# Mutating a nanobody against an ArnR1-like winged helix-turn-helix protein

The surface this binder covers is mostly helical, with leucine, valine and methionine side chains lying among polar and charged ones. It belongs to an ArnR1-like winged helix-turn-helix domain-containing protein from Candidatus Marsarchaeota group 2, and the sequence may represent just one domain. The binder is a nanobody of 119 residues. All structures and binding effects described here are computed, and none is measured.

Target sequence: MERQRFDFLNLSVRGLVVLLMTKKKGYICTQDVRKLYSLHKRSKRSAGFLVNMVENGHLKRVARDRYVLTPKAELAIDLLMKRLQLLTQQEIDGKVPQMVTV

Starting nanobody: QVQLVESGGGLVQAGGSLRLSCGASGTILIILGMGWYRQASGKQRELVASITFLGNPIYADSVKGRFTISRDNAKNTVYLQMNSLKPEDTAVYYCKAIPLLSDGFPAYWGQGTQVTVSS

Predicted structure:
Amino acid sequence: MERQRFDFLNLSVRGLVVLLMTKKKGYICTQDVRKLYSLHKRSKRSAGFLVNMVENGHLKRVARDRYVLTPKAELAIDLLMKRLQLLTQQEIDGKVPQMVTV
Amino acid sequence: QVQLVESGGGLVQAGGSLRLSCGASGTILIILGMGWYRQASGKQRELVASITFLGNPIYADSVKGRFTISRDNAKNTVYLQMNSLKPEDTAVYYCKAIPLLSDGFPAYWGQGTQVTVSS
Repeated sequence: MERQRFDFLNLSVRGLVVLLMTKKKGYICTQDVRKLYSLHKRSKRSAGFLVNMVENGHLKRVARDRYVLTPKAELAIDLLMKRLQLLTQQEIDGKVPQMVTV
Repeated sequence: QVQLVESGGGLVQAGGSLRLSCGASGTILIILGMGWYRQASGKQRELVASITFLGNPIYADSVKGRFTISRDNAKNTVYLQMNSLKPEDTAVYYCKAIPLLSDGFPAYWGQGTQVTVSS
């Protein structure tokens, strides 16, 4: 696994959810984060959360209350999706675990 | 913590169609991947189709062009549209899901649904 994947894995579960929803929608705003957090009983820090993700290199602000993925975050999401597909292929080939060599 | 319920299996004549559904319930934020596997009597379980949260599908060669996987992320549900069914498609079909949970992303399996394709 590349170092950028390790940086991605240091995200909280909530951070990862925000990145995935941003990828699907194309952007994210504070209202999206408030809706997401109401599922977790922690709902009042949406703007601070997005600013923190910008500071950590996961999001970029492109307009008032509009954030998009950085190239770093796009790569991390792509690597996660590819890992899921690789694990699915290993399950198909499951009699031979040696394909997971470095 | 997560339960998968398959539906839509049954008996169908060759050339016919079926649509399988699998719904995931429990405390789930996002399902990263969902898919369908099948196991014919006396054979190993094999991938039929899978789809990521972002909609990227994979198909086994034996079903390409005949089967279509799709998902509804809001309902945490995956579908398999099976067209042009052949007797060789007869198997127990299992749903698999990889949810994103607070403590990781483990794999979950359904109990299976029988698909029987008669000549």

Numbering runs sequentially along each chain and follows no antibody scheme. Mutations are always in the binder, either in its binding loops (CDR1, CDR2 and CDR3) or in the supporting framework. Each mutant is made from, and compared with, the best design so far.

## D103S

Q: Suppose someone swaps in D103S. Is that an upgrade for binding?

A: Yes, a predicted upgrade. Neither aspartate nor serine at this CDR3 position keeps a steady contact with the target. The mutation removes a negative charge, but the contacts do not explain the gain. D103S is carried forward.

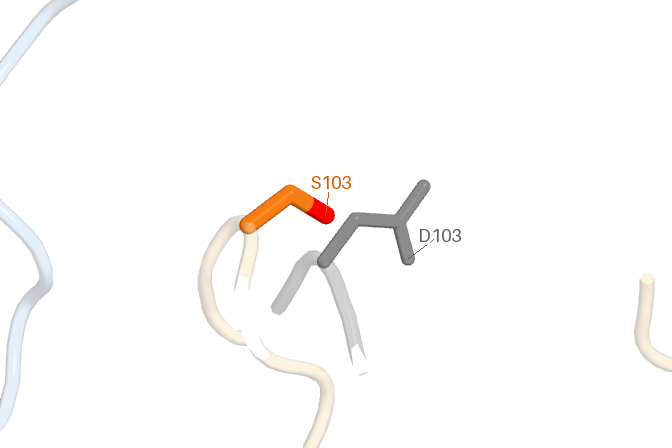
D103S, with no target residue near enough to draw; close-ups show the old side chain in gray, the new in orange and target residues in blue. Only one of the repeated predictions is pictured each time, with dashes for its possible hydrogen bonds; the discussion ignores those that don't recur across predictions.

## S50L and I98V

Q: Does the S50L and I98V mutant improve binding?

A: No, predicted binding is about the same. In CDR2, Leu50 packs against the target's Thr88, which serine only grazes. In CDR3, Val98 rests on the target's Leu84, which isoleucine touches lightly in this design. The closer packing brings no net benefit, and neither mutation is kept.

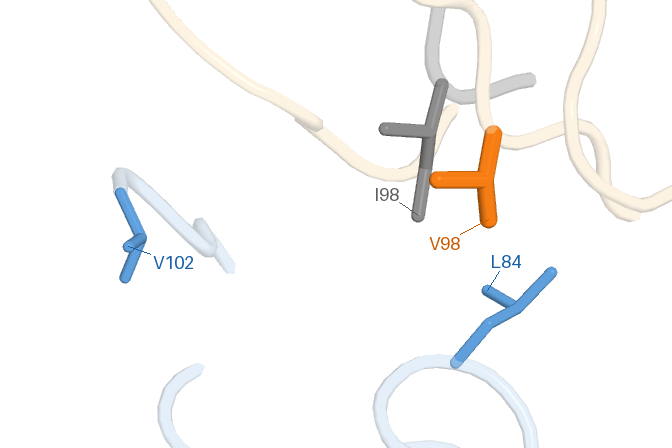
I98V with the target's Leu84 and Val102.

## Y59I

Q: Would the Y59I mutant outcompete the best design so far?

A: Plausibly not; the models look evenly matched. Neither side chain at this CDR2 position holds a target contact. The binder shifts: its Tyr37 gains packing and a hydrogen bond to the backbone at the target's Thr88, while its Leu47 trades the target's Ile92 for Gln89. Tyr59 stays.

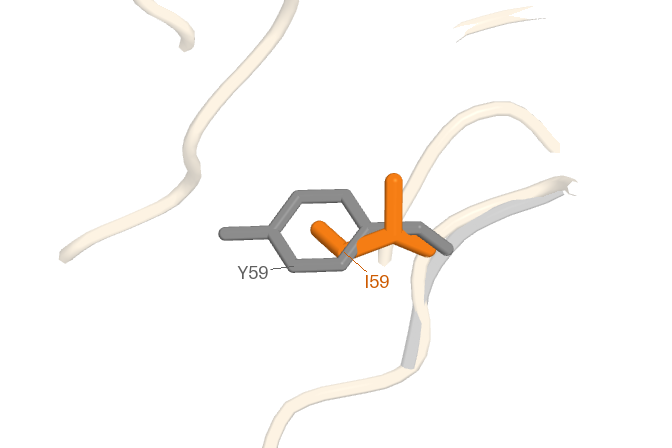
Y59I, with the old binder laid onto the new pose and no target residue close enough to draw.

## I30F and F105M

Q: Do I30F and F105M strengthen or weaken the complex?

A: They strengthen it greatly, by prediction. In CDR1, Phe30 retains isoleucine's contacts with the target's Val17 and Leu20 and adds Met21. In CDR3, Phe105 lies against the target's Arg5 and Phe6, whereas Met105 reaches Phe6, Leu80, Arg83, Leu84 and Leu87. The pose shifts, and binder Ile58 leaves the target's Gln85.

A flexible, nonpolar methionine may fit along this leucine-rich helix better than a rigid ring, though the credit cannot be divided between the mutations. Both are carried forward.

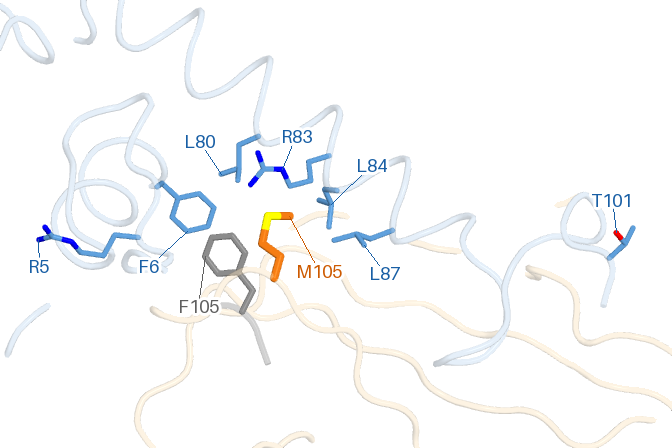
F105M with target residues including Arg5, Phe6, Leu80, Arg83, Leu84 and Leu87.

## G33I

Q: Does G33I raise, lower or preserve binding?

A: It lowers predicted binding. Gly33 in CDR1 only brushes the target's Leu84, while isoleucine packs against Leu84 and Gln85. As the pose shifts, binder Ile58 regains Gln85, but Ile98 loses the target's Leu84 and Met105 loses Leu80 and Arg83. The added bulk probably disturbs its neighbours' fit. Gly33 stays.

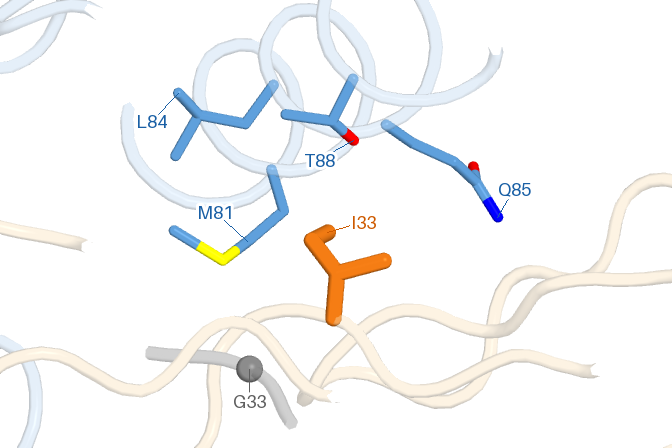
G33I with the target's Met81, Leu84, Gln85 and Thr88.

## F30Y and K96N

Q: Suppose F30Y and K96N go in together. Is that an upgrade?

A: No, a predicted downgrade. Tyr30 keeps the target's Val17 but loses Leu20 and Met21, perhaps because its hydroxyl suits that nonpolar patch poorly. In CDR3, Lys96 hydrogen-bonds to the target's backbone at Leu87 and Gln90, while the shorter asparagine merely grazes Leu87. In the shifted pose, binder Met105 also loses the target's Arg83 and Leu87. Either mutation could be responsible, and both are dropped.

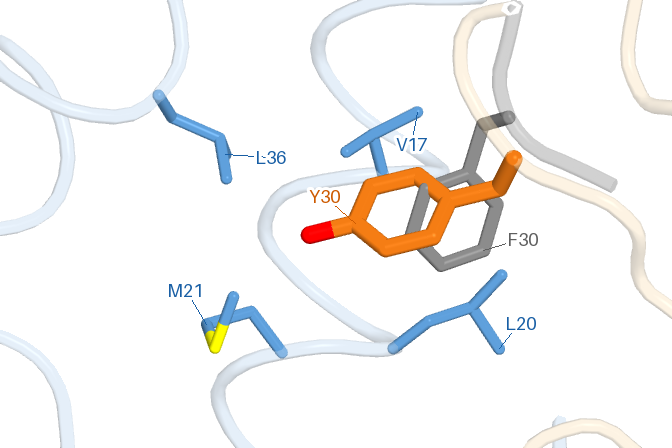
F30Y with the target's Val17, Leu20, Met21 and Leu36.

## L100I and L101I

Q: Do L100I and L101I represent an improvement in binding?

A: No, a computed regression. Leu100 in CDR3 packs against the target's Phe6, Val13 and Leu16, whereas isoleucine meets Leu16 and Val17. Position 101 touches the target only lightly either way. Binder Met105 also loses the target's Arg83 and Leu87. Isoleucine branches nearer the backbone than leucine, which may reshape the loop. The pair is not kept.

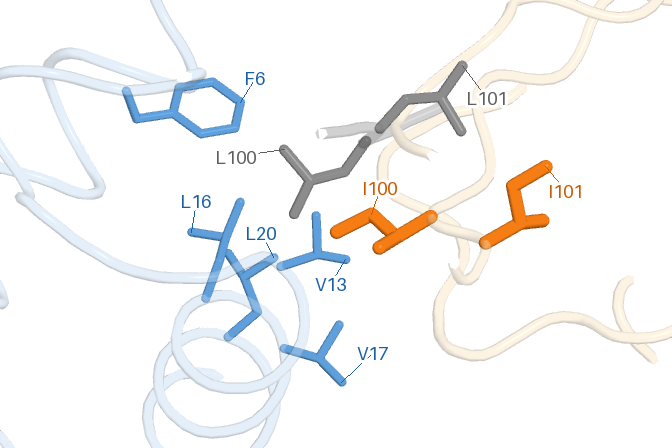
L100I and L101I with the target's Phe6, Val13, Leu16, Val17 and Leu20.

## P57T and L101I

Q: Would a mutant with P57T and L101I outcompete the best design so far?

A: Yes, the prediction is that it would. Position 57 in CDR2 has no steady target contact before or after. Leu101 skims the target's Phe6 and Val13, and Ile101 skims only Val13, so the contacts leave the gain unexplained. Since L101I appears here too, L100I is the likelier cause of the previous loss. P57T and L101I are carried forward.

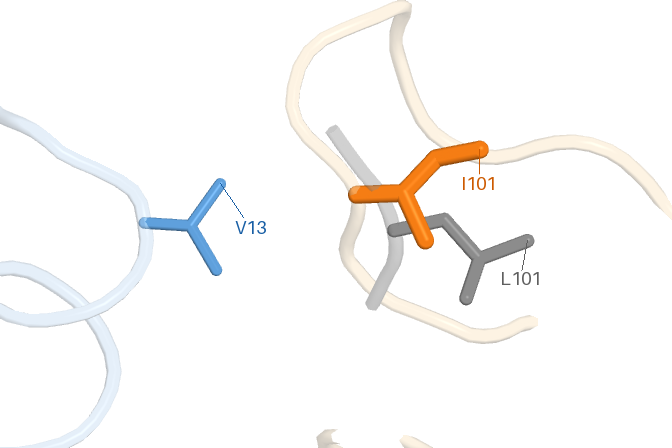
L101I with the target's Val13.

## G33I with Thr57 and Ile101 in place

Q: Does G33I strengthen or weaken this updated complex?

A: It weakens it in the model. Isoleucine again replaces glycine's light touch with packing on the target's Leu84 and Gln85, and again the pose moves. Despite gains elsewhere, binder Leu32 loses the target's Leu20 and Leu80, and Tyr37 loses its hydrogen bond to the Thr88 backbone. There seems to be little room here, so Gly33 stays.

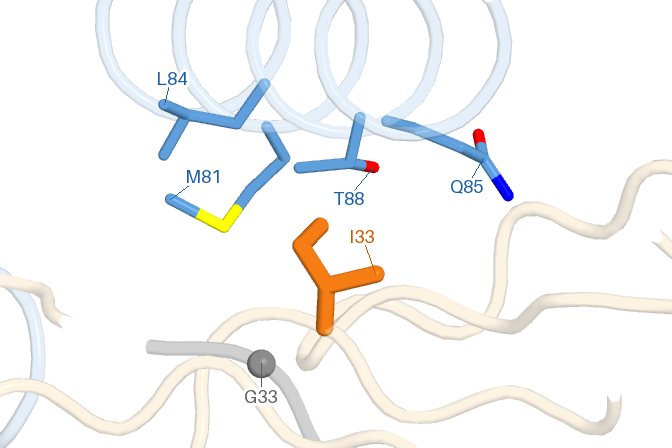
G33I in the updated design, with the target's Met81, Leu84, Gln85 and Thr88.

## L32F and L100W

Q: Do L32F and L100W raise, lower or preserve binding?

A: They lower predicted binding sharply. Leu32 in CDR1 ordinarily bridges the target's Leu20, Leu80 and Leu84, while Leu100 covers Val13 and Leu16. The mutant yields no reliable placement on the target, so its contacts cannot be read. The larger rings may overcrowd the interface. Both leucines stay.

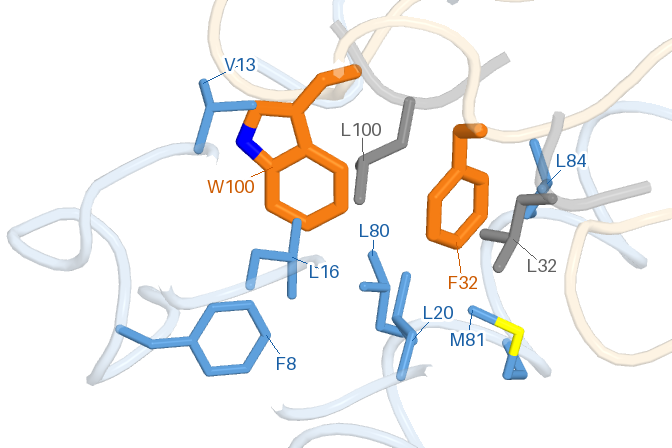
L32F and L100W with target residues including Val13, Leu16, Leu20, Leu80 and Leu84.

## T52N

Q: Suppose someone swaps in T52N. Is that an upgrade?

A: No, a large predicted downgrade. Thr52 in CDR2 packs against the target's Met81 and Leu84, but asparagine keeps only Met81. Binder Leu32 also loses the target's Leu80. Threonine's methyl group probably suits this nonpolar spot better than a polar amide does. Thr52 stays.

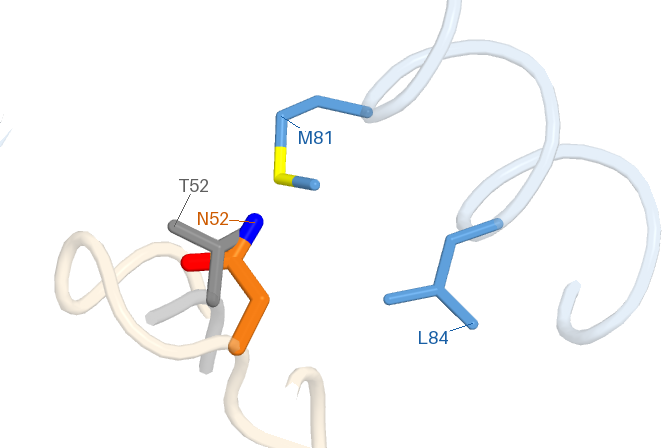
T52N with the target's Met81 and Leu84.

## M105R

Q: Does the M105R mutant bind the target better?

A: No, it is a large regression in the prediction. Methionine lies along the target's Leu80, Arg83, Leu84 and Leu87, while arginine holds no steady contact. The pose shifts, and binder Leu32 loses the target's Leu20. A positive charge is probably unwelcome among leucines and beside another arginine. Met105 stays.

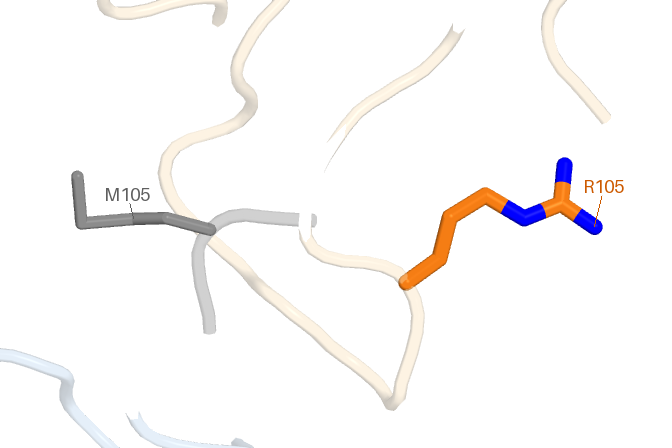
M105R, with the old binder laid onto the new pose and no target residue within drawing range.

## L32Y and K96Q

Q: Would the L32Y and K96Q mutant outcompete the best design so far?

A: No, it is expected to lose by a wide margin. Leu32 packs on the target's Leu20, Leu80 and Leu84, and Lys96 hydrogen-bonds to the Leu87 backbone. The mutant's position on the target is too uncertain to assign contacts. Tyrosine may be too bulky, or glutamine a poor substitute for lysine's long, charged side chain. Neither is kept.

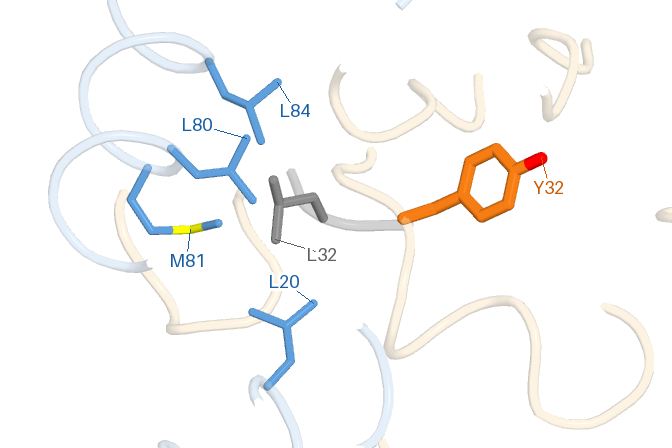
L32Y with the target's Leu20, Leu80, Met81 and Leu84.

## F53G and S102A

Q: Do F53G and S102A strengthen or weaken the complex?

A: They weaken the modelled complex greatly. Phe53 in CDR2 covers the target's Leu20, Met21 and Lys24, and its backbone hydrogen-bonds to Lys24. Glycine leaves only a faint touch on Lys24. In CDR3, Ala102 loses serine's slight contact with the target's Val13. The pose shifts, and binder Leu32 and Thr52 lose packing too. The missing ring is the likelier cause, though it is not tested alone. Both mutations are dropped.

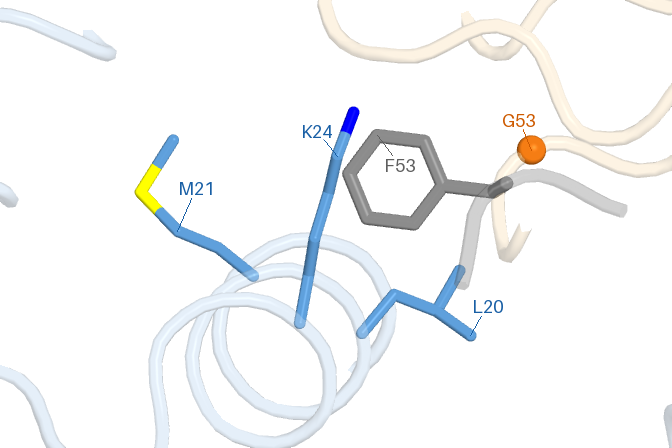
F53G with the target's Leu20, Met21 and Lys24.

## F53V and M105I

Q: Do F53V and M105I raise, lower or preserve binding?

A: They lower computed binding substantially. Val53 packs on the target's Met81 in place of Leu20, Met21 and Lys24. Ile105 abandons Leu80, Arg83, Leu84 and Leu87 for packing and a backbone-to-backbone hydrogen bond with the target's Gln90. The shifted pose adds other hydrogen bonds, but they apparently cannot replace the lost packing. Being nonpolar seems insufficient without the right shape and reach. Neither mutation is kept.

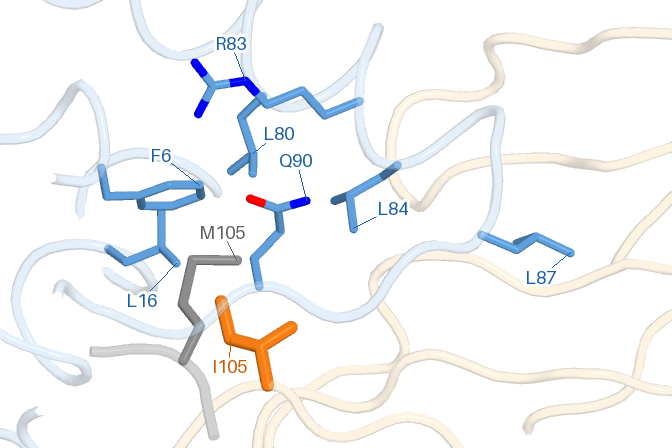
M105I with target residues including Leu80, Arg83, Leu84, Leu87 and Gln90.

## L100F

Q: Suppose L100F goes in alone. Is that an upgrade?

A: No, a steep predicted downgrade. Leucine contacts the target's Val13 and Leu16, while phenylalanine contacts Leu16, Val17 and Leu20. Binder Leu32 loses that same Leu20, suggesting that the ring crowds it out. In the shifted pose, binder Lys96 gains a salt bridge to the target's Glu91, but Tyr37 loses its hydrogen bond to Thr88 and Thr52 leaves Leu84. Leu100 stays.

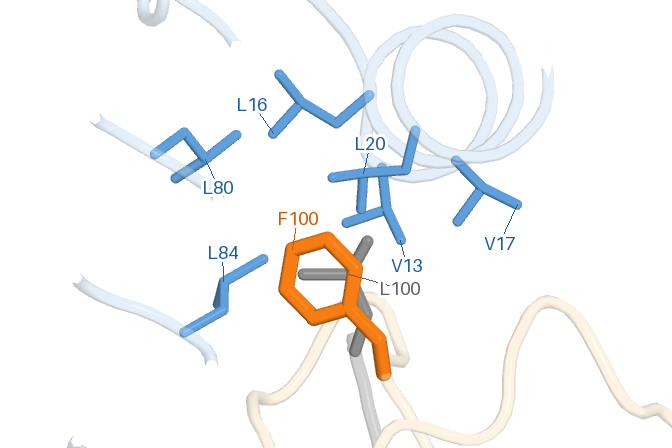
L100F with target residues including Val13, Leu16, Val17 and Leu20.

## F30L and F53E

Q: Do F30L and F53E improve binding?

A: No, they give a severe predicted regression. Phe30 rests on the target's Val17 and Leu20, and Phe53 on Leu20, Met21 and Lys24. With both rings replaced, no dependable pose emerges. Glutamate could in principle pair with lysine, but its charge probably suits the rest of this patch poorly. Leucine's share of the loss is unknown, and both phenylalanines stay.

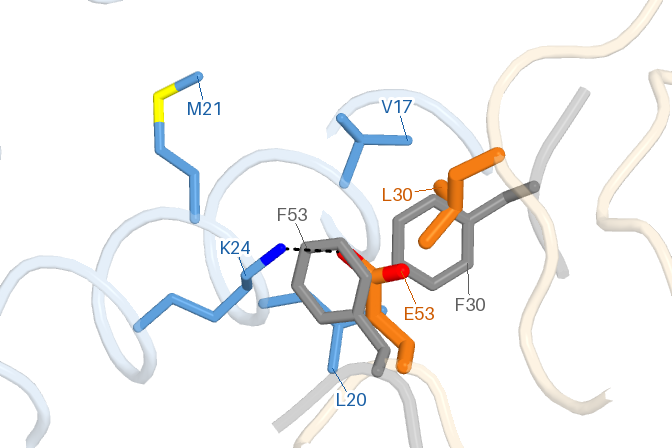
F30L and F53E with the target's Val17, Leu20, Met21 and Lys24.

## I58N

Q: Would the I58N mutant outcompete the best design so far?

A: No, it would plausibly lose, according to the model. Ile58 in CDR2 lightly touches the target's Gln85 and Gln89. Asparagine hydrogen-bonds to Gln89, but the binder adopts a different pose. An exposed hydrogen bond competes with water and may be worth too little to offset that rearrangement. Ile58 stays.

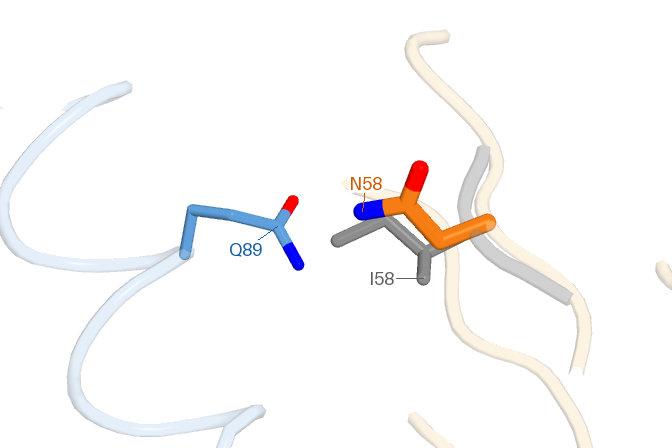
I58N with the target's Gln89, the old binder laid onto the new pose.

## L100Y and I101F

Q: Do L100Y and I101F strengthen or weaken the complex?

A: They weaken it, by prediction. Tyr100 keeps leucine's contacts with the target's Val13 and Leu16 and adds Phe6 and Leu80, while Phe101 loses isoleucine's light touch on Val13. However, binder Leu32 loses the target's Leu20, Thr52 loses Met81 and Phe53 loses Met21. As with L100F, a ring at position 100 may gain contacts at its neighbours' expense. Neither mutation is kept.

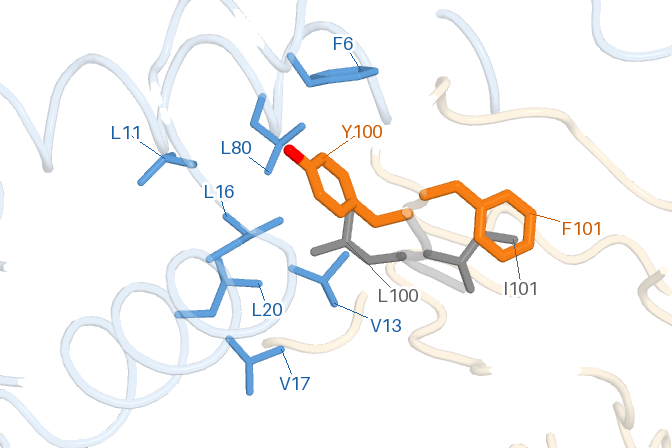
L100Y and I101F with target residues including Phe6, Val13, Leu16 and Leu80.

## The best design overall

The best design carries I30F, P57T, L101I, D103S and F105M. It is predicted to bind far better than the starting nanobody, although confidence in its modelled interface is only moderate.

Final nanobody: QVQLVESGGGLVQAGGSLRLSCGASGTILFILGMGWYRQASGKQRELVASITFLGNTIYADSVKGRFTISRDNAKNTVYLQMNSLKPEDTAVYYCKAIPLISSGMPAYWGQGTQVTVSS

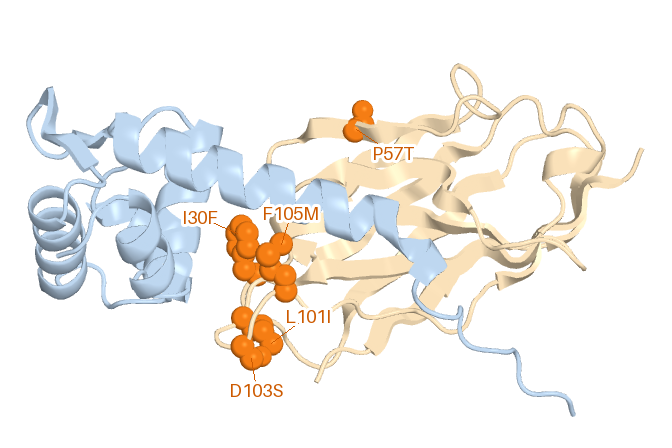
The whole final complex, with the target pale blue, the binder pale orange and side chains that differ from the start as orange spheres.

## What this target wants from a binder

The predictions favor well-fitted nonpolar packing across two helical stretches of the target, Val13 to Lys24 and Leu80 to Thr88. On the first, they favor phenylalanine at binder positions 30 and 53 and leucine at 100. On the second, they favor flexible methionine at 105, threonine at 52 and a small aliphatic residue at 98. Binder Leu32 spans both stretches, with glycine preferred beside it at 33. Binder Tyr37 and Lys96 add hydrogen bonds to the target's backbone. The preferences at 30, 32, 53 and 96 are less certain because they rest on paired mutations.

The predictions disfavor charge at 105 and probably 53, an amide at 52 or 58, bulk at 33, and aromatic rings at 100 and probably 32. They favor a new contact only when the surrounding packing survives it.